# Reshaping a minibinder against succinate dehydrogenase

The target was a succinate dehydrogenase sequence from Rhodobacterales, possibly a single domain: MRGVLLLAVLVLAACATEEPEQPPIYELSAAAIVRALYPGINAPPVAACIVDNASAEEIDVLATTNSESNADRFDMVELVLAREGTQSCIEAKNVTFPEVI

The starting minibinder had 77 residues: PEVLVVYDEENPTFIIIRKIKDNLYALSVYDYYNEEVMSATVEYEDGKITIIKTDSDDEEEVIEIAEEMLEDYGFAQ

This is the structural model for those sequences.
Amino acid sequence: MRGVLLLAVLVLAACATEEPEQPPIYELSAAAIVRALYPGINAPPVAACIVDNASAEEIDVLATTNSESNADRFDMVELVLAREGTQSCIEAKNVTFPEVI
Amino acid sequence: PEVLVVYDEENPTFIIIRKIKDNLYALSVYDYYNEEVMSATVEYEDGKITIIKTDSDDEEEVIEIAEEMLEDYGFAQ
Repeated sequence: MRGVLLLAVLVLAACATEEPEQPPIYELSAAAIVRALYPGINAPPVAACIVDNASAEEIDVLATTNSESNADRFDMVELVLAREGTQSCIEAKNVTFPEVI
Repeated sequence: PEVLVVYDEENPTFIIIRKIKDNLYALSVYDYYNEEVMSATVEYEDGKITIIKTDSDDEEEVIEIAEEMLEDYGFAQ
């Protein structure tokens, strides 16, 4: 069979030229939880570290941003924060953790 | 301390409410650039919200957000 159209190729290349400043929703979710746990922290780099060390299933939990998932999201962030990979990532970014009241 | 974090898709913001003590709550809102866009301290008693302090010029919006978190999501049990 011949005559297959190759129209889809050009669309993907066009999207690569824009650099969005908005992080993915699951990273913003992690940042919000980090702010809730450590008020005053520089949360964005910590959230990036959390996402980098989270499994796909854990990221799916972070993407559930409703009130019903609130406890699960907090437990997930604390679990990922405790990982050696996450702590090493945070240390490399020189983030200072504030005293939790 | 008790805390609730939810996402508002309409204004793409994350809303954080924390219970400070009985009837007293701290409210913070962050936009999709991780920037704080509103901060408030509110009292809540018998379905009535009183703003103790806020950095917002739109106090009606503060009340609406606080009411959603405290009553609609049930944070003030």

The site on the target included a helical stretch from I25 to A36, flanked by loop residues E21 to P23 and P39, with P44 nearby, and a second segment from T65 to F74. The binder met it with three strands, a loop and part of a helix. Every structure and outcome here was computed by a prediction model, and none was measured in a laboratory.

Each design made one replacement in the current lead, the best binder up to that point, and was compared with it.

## The second strand and the loop

F14M changed a phenylalanine on the binder's second strand that lay against target I25, L28, S29, A32 and T65. The replacement improved predicted affinity and became the current lead. Methionine kept target L28, S29 and A32, and binder I16 now reached target R35. A flexible, nonpolar chain may have fitted the helix surface more easily than a rigid ring.

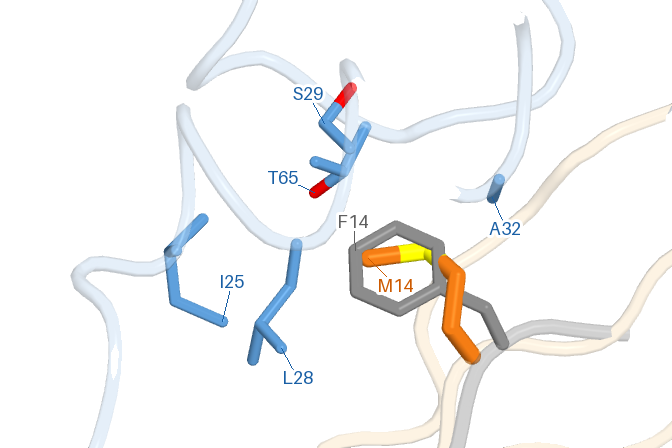
F14M beside target I25, L28, S29, A32 and T65, with the old side chain in gray, the new one in orange and target residues in blue. Each close-up shows one of several predicted models, with close polar atoms joined by dashes; the description keeps to bonds found in a majority of the models.

Y32N replaced a tyrosine in the binder's loop that touched target Q22. In this variant the modelled interaction was strengthened, and the replacement was carried forward alongside F14M. Asparagine touched both Q22 and L28 of the target, while binder Y33 regained a contact with target E21. The smaller side chain probably let the loop settle closer.

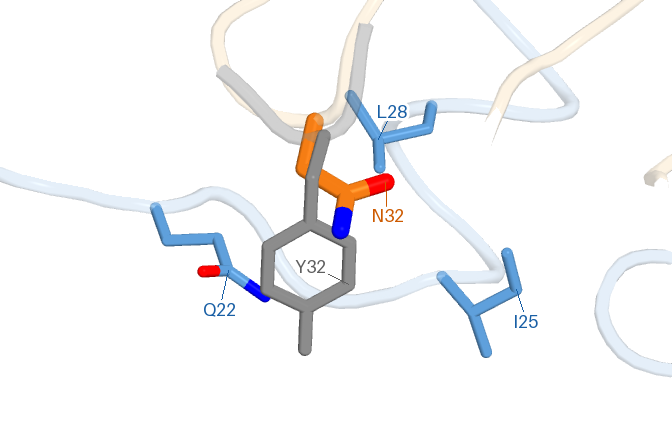
Y32N with target Q22, I25 and L28.

N34K altered a binder loop residue that hydrogen-bonded to target R35 through both backbone and side chain, and rested against target P44. For this design, predicted binding was far lower, and the lead stayed as it was. The model could no longer place the binder reliably. A positive lysine beside the target's positive arginine was a plausible cause, though no dependable structure supported that reading.

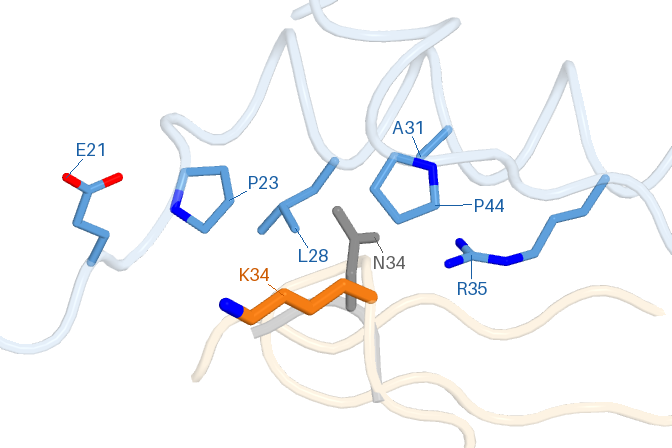
N34K overlaid on the earlier design's pose, near target P23, L28, R35 and P44.

## The first strand and loop position 34

L4N replaced a leucine on the binder's first strand that sat against target S67 and N70. It greatly weakened predicted affinity and was dropped. Asparagine only grazed target N70. Binder V6 also lost target N66 and S67, and the backbone hydrogen bond between binder Y7 and target T65 disappeared. Leucine's particular shape seemed to help seat the whole strand.

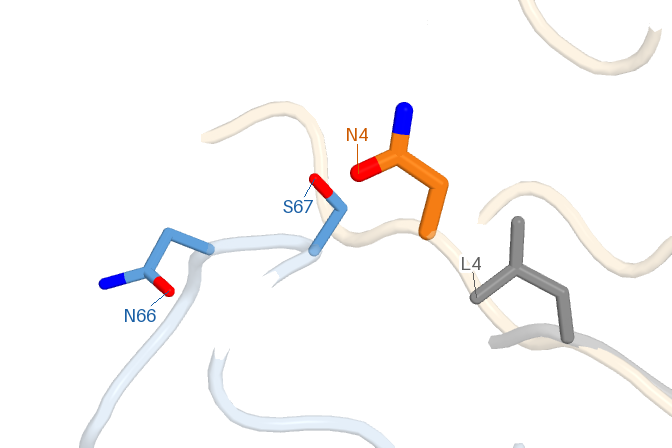
L4N near target N66 and S67, with the old binder overlaid on the new pose.

V6G removed the side chain of a binder valine that touched target N66 and S67. The modelled interaction was much weaker, so valine stayed. Glycine made no lasting contact, binder L4 lost target S67, and the bond from binder Y7 to target T65 was again missing. Valine favors an extended strand, whereas glycine is very flexible, so the replacement probably cost both contact surface and backbone order.

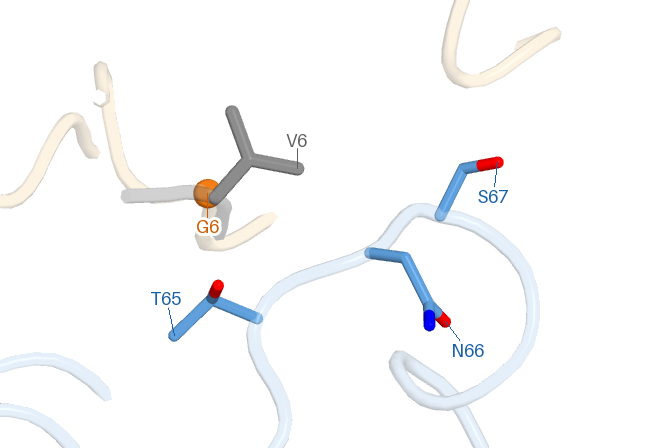
V6G with target T65, N66 and S67.

N34S shortened the binder asparagine that bonded to target R35 and touched target P44. Binding was predicted to be lower, and the lead was unchanged. Serine kept both kinds of hydrogen bond to R35 but no longer reached P44. This suggested that the position needed enough bulk to meet the proline, and that hydrogen bonds alone were insufficient.

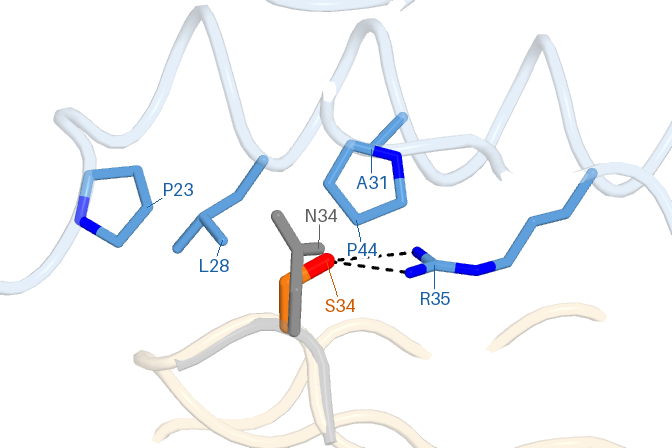
N34S with target P23, L28, A31, R35 and P44.

V3S changed a valine near the start of the binder's first strand, which touched target A36 and F74 and made a backbone hydrogen bond to target N70. Predicted affinity improved, and the current lead became F14M/Y32N/V3S. Serine gave up A36 but kept F74 and the bond to N70, while binder V5 gained target I33. Less bulk at position 3 may have allowed that neighboring valine to sit deeper.

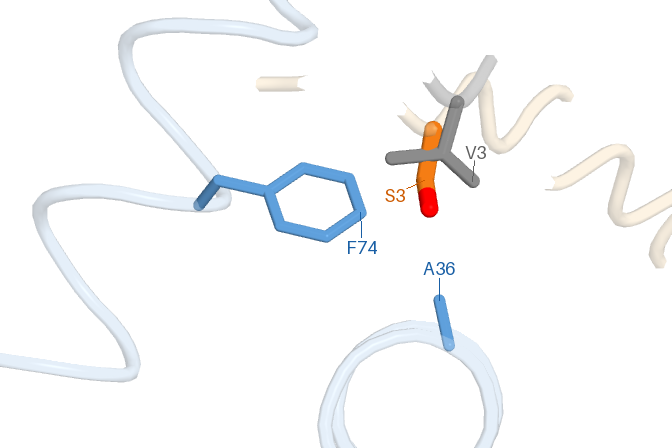
V3S with target A36 and F74.

## The helix and the loop's edge

Y73P replaced a tyrosine in the binder's helix that leaned on target S67. The modelled interaction was roughly preserved, and the lead kept its tyrosine. Proline made no consistent contact, but binder D72 formed a hydrogen bond to target S67 and binder R18 touched target A36. Either these contacts compensated or the tyrosine had contributed little.

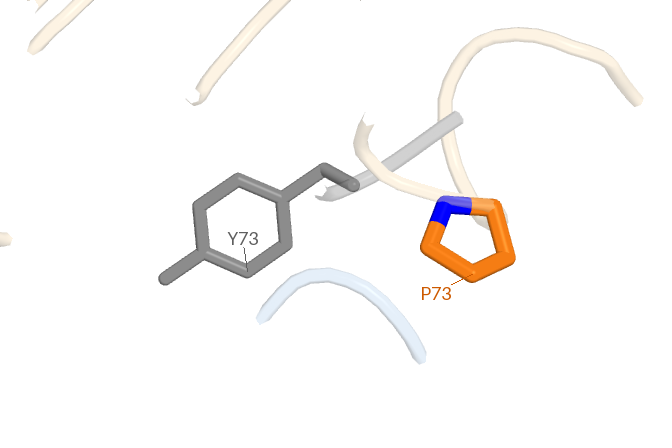
Y73P with the old binder overlaid on the new pose and no target residue close enough to be drawn.

D31Y put a large ring in place of a binder loop aspartate that only brushed target L28. Predicted binding was lower, and the replacement was set aside. The tyrosine itself hardly reached target Q22, but its neighbors' contacts shifted. Binder N32 lost target Q22 and L28, while binder Y33 traded Q22 for target P23 and E27, hydrogen-bonding to the latter. The aspartate had probably mattered by shaping the loop.

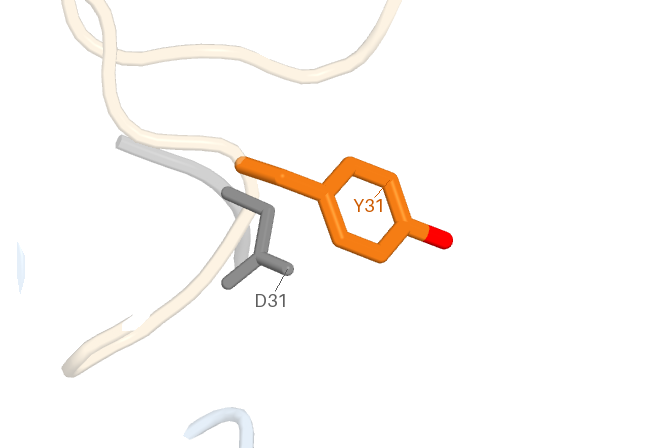
D31Y, with no target residue near enough to be drawn.

## Side chains facing target S67, R35 and Q22

L4F enlarged the binder leucine lying against target S67 and N70. It sharply weakened predicted affinity and was not kept. Phenylalanine touched the same residues, so the contacts did not explain the loss. With L4N also disfavored, the position appeared to depend on shape, and being nonpolar was not enough.

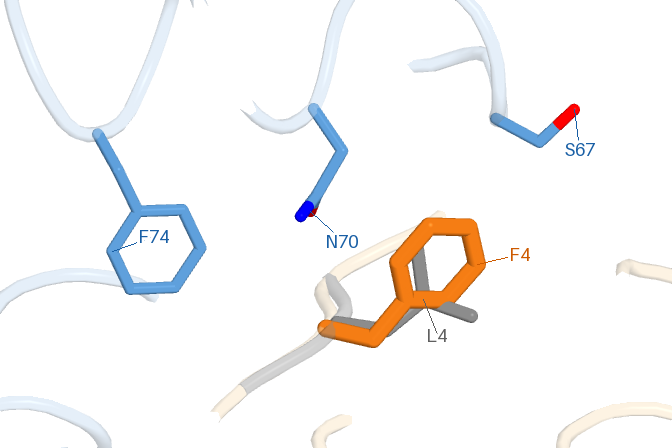
L4F near target S67, N70 and F74, with the old binder overlaid on the new pose.

Y30H changed a tyrosine on the binder's third strand that lay against target R35. In this variant the modelled interaction held about level, leaving the lead in place. Histidine kept the contact and added a hydrogen bond to R35. Either ring seemed able to support the arginine, and the new bond may only have replaced one with water.

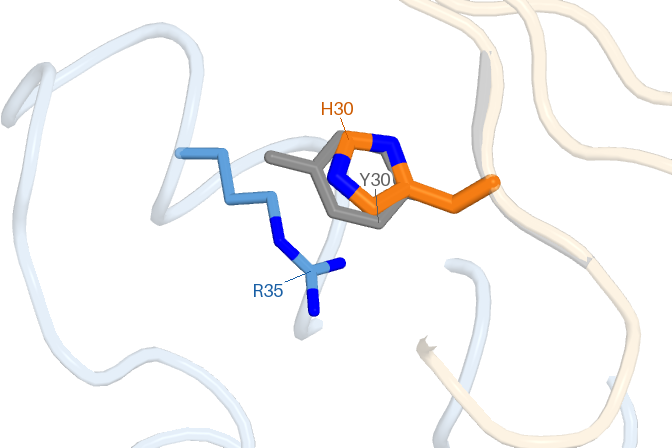
Y30H with target R35.

N32T exchanged the binder asparagine touching target Q22 and L28 for threonine. Predicted binding was essentially steady, and asparagine was retained. Threonine met the same target residues, which suggested that a compact side chain mattered more than the amide group.

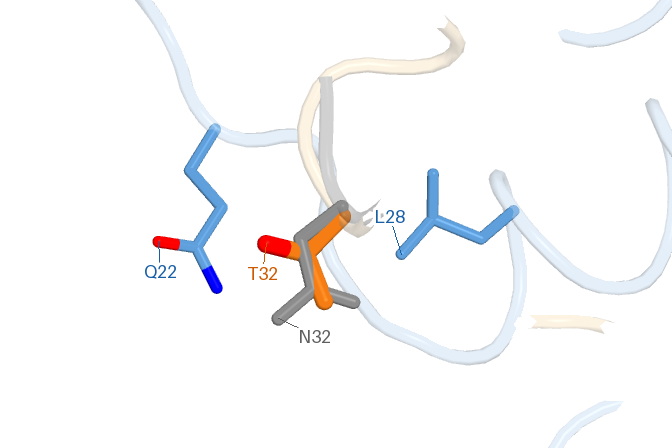
N32T with target Q22 and L28.

L4H placed histidine where the binder leucine met target S67 and N70. It weakened predicted affinity, though less severely than L4N or L4F, and leucine remained. Histidine hydrogen-bonded to S67 and touched N70. That bond may have softened the loss, but all three replacements had flat groups, and none appeared to reproduce the fit of leucine's branched tip.

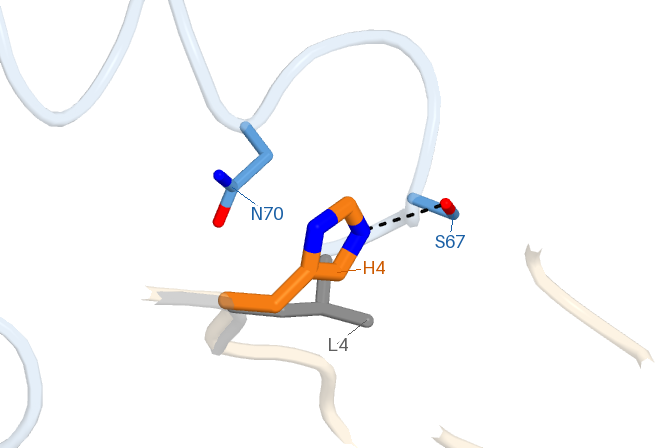
L4H with target S67 and N70.

## Around target L28, P44 and P39

N34L put a nonpolar side chain in place of the binder asparagine that bonded to target R35 and touched target P44. The modelled interaction was largely preserved, and the lead did not change. Leucine lost the side-chain hydrogen bond but kept the backbone bond and P44, and it added target P23 and L28. The extra nonpolar contact apparently offset the missing bond.

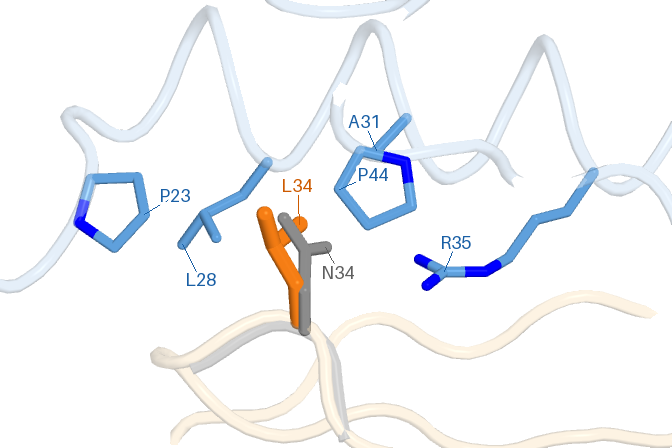
N34L with target P23, L28, A31, R35 and P44.

N34Y tried a larger residue in place of the same binder asparagine, beside target R35 and P44. Predicted binding was about the same, so it was not adopted. Tyrosine kept the backbone bond to R35 and spread across target P23, L28, A31 and P44. There was evidently room for a ring, but filling it brought no clear gain. The residues that fared equally well here were all uncharged and all reached P44.

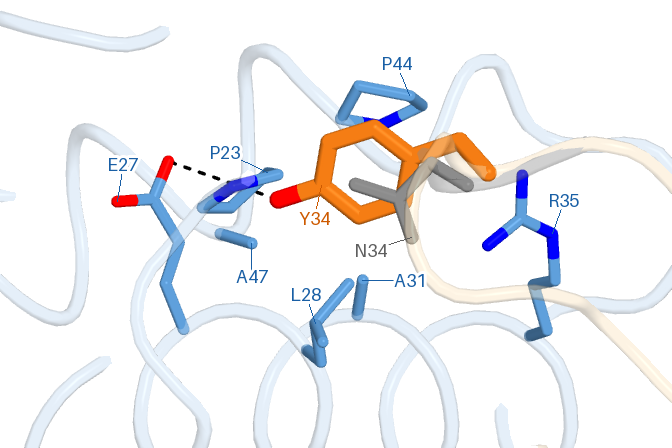
N34Y with target P23, E27, L28, A31, R35, P44 and A47.

N32V replaced the binder asparagine next to target Q22 and L28 with valine. It left predicted affinity about where it was, and the lead stood. Valine made the same contacts without any polar group. Asparagine, threonine and valine were thus nearly interchangeable, supporting the idea that the gain over tyrosine had come from smaller size.

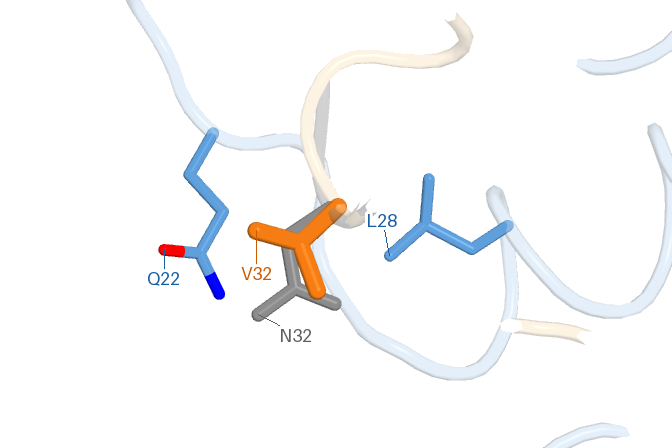
N32V with target Q22 and L28.

R18L changed an arginine on the binder's second strand that touched target P39 in the current lead and had hydrogen-bonded to the backbone of target A36 in the starting design. The modelled interaction was greatly weakened, and arginine stayed. No reliable binding arrangement emerged, so the cause was uncertain. Leucine may have lacked the reach, or the positive tip that suits exposed backbone oxygens at the end of a helix.

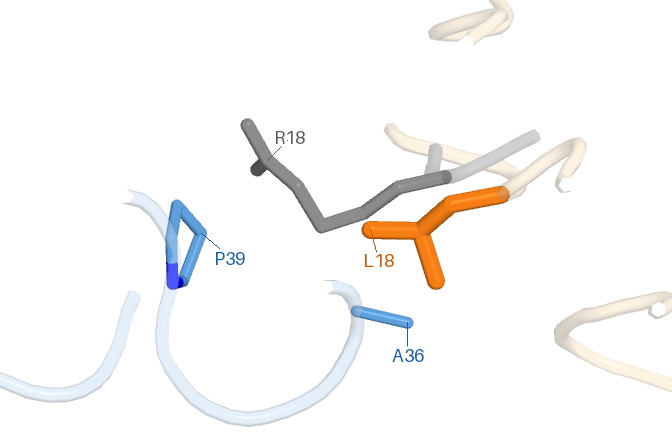
R18L with target A36 and P39.

## What the target wanted from a binder

The best design overall was V3S/F14M/Y32N. It had a confidently modelled interface and was predicted to bind far better than the starting binder. In this model M14 also touched target I25 and T65, as the original phenylalanine had.

Its sequence was: PESLVVYDEENPTMIIIRKIKDNLYALSVYDNYNEEVMSATVEYEDGKITIIKTDSDDEEEVIEIAEEMLEDYGFAQ

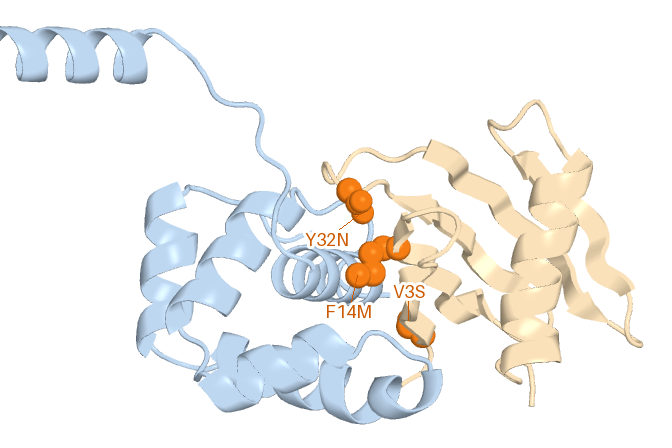
The final complex, with the target in pale blue, the binder in pale orange and the side chains that differ from the start as orange spheres.

The predictions favored a first strand held by backbone hydrogen bonds from binder positions 3, 5 and 7 to target N70, R73 and T65. Along it they preferred a small serine at 3, leucine at 4 and valine at 6. Binder V5, Y7 and I16 also lined the interface, although no replacements were tried there.

Against the target's first helical stretch, the predictions favored flexible methionine at binder position 14 and a compact residue at 32, polar or not. Position 34 did best with an uncharged side chain that reached target P44 while its backbone bonded to R35. Arginine at 18 and aspartate at 31 were worth keeping, whereas 30 accepted histidine and 73 accepted proline.

The predictions argued against rings or asparagine at binder position 4, glycine at 6, leucine at 18, tyrosine at 31 or 32, and lysine or serine at 34. Added hydrogen bonds and larger contact surfaces did not reliably help. The computed gains all came from slimmer side chains that left the strand and loop anchors in place.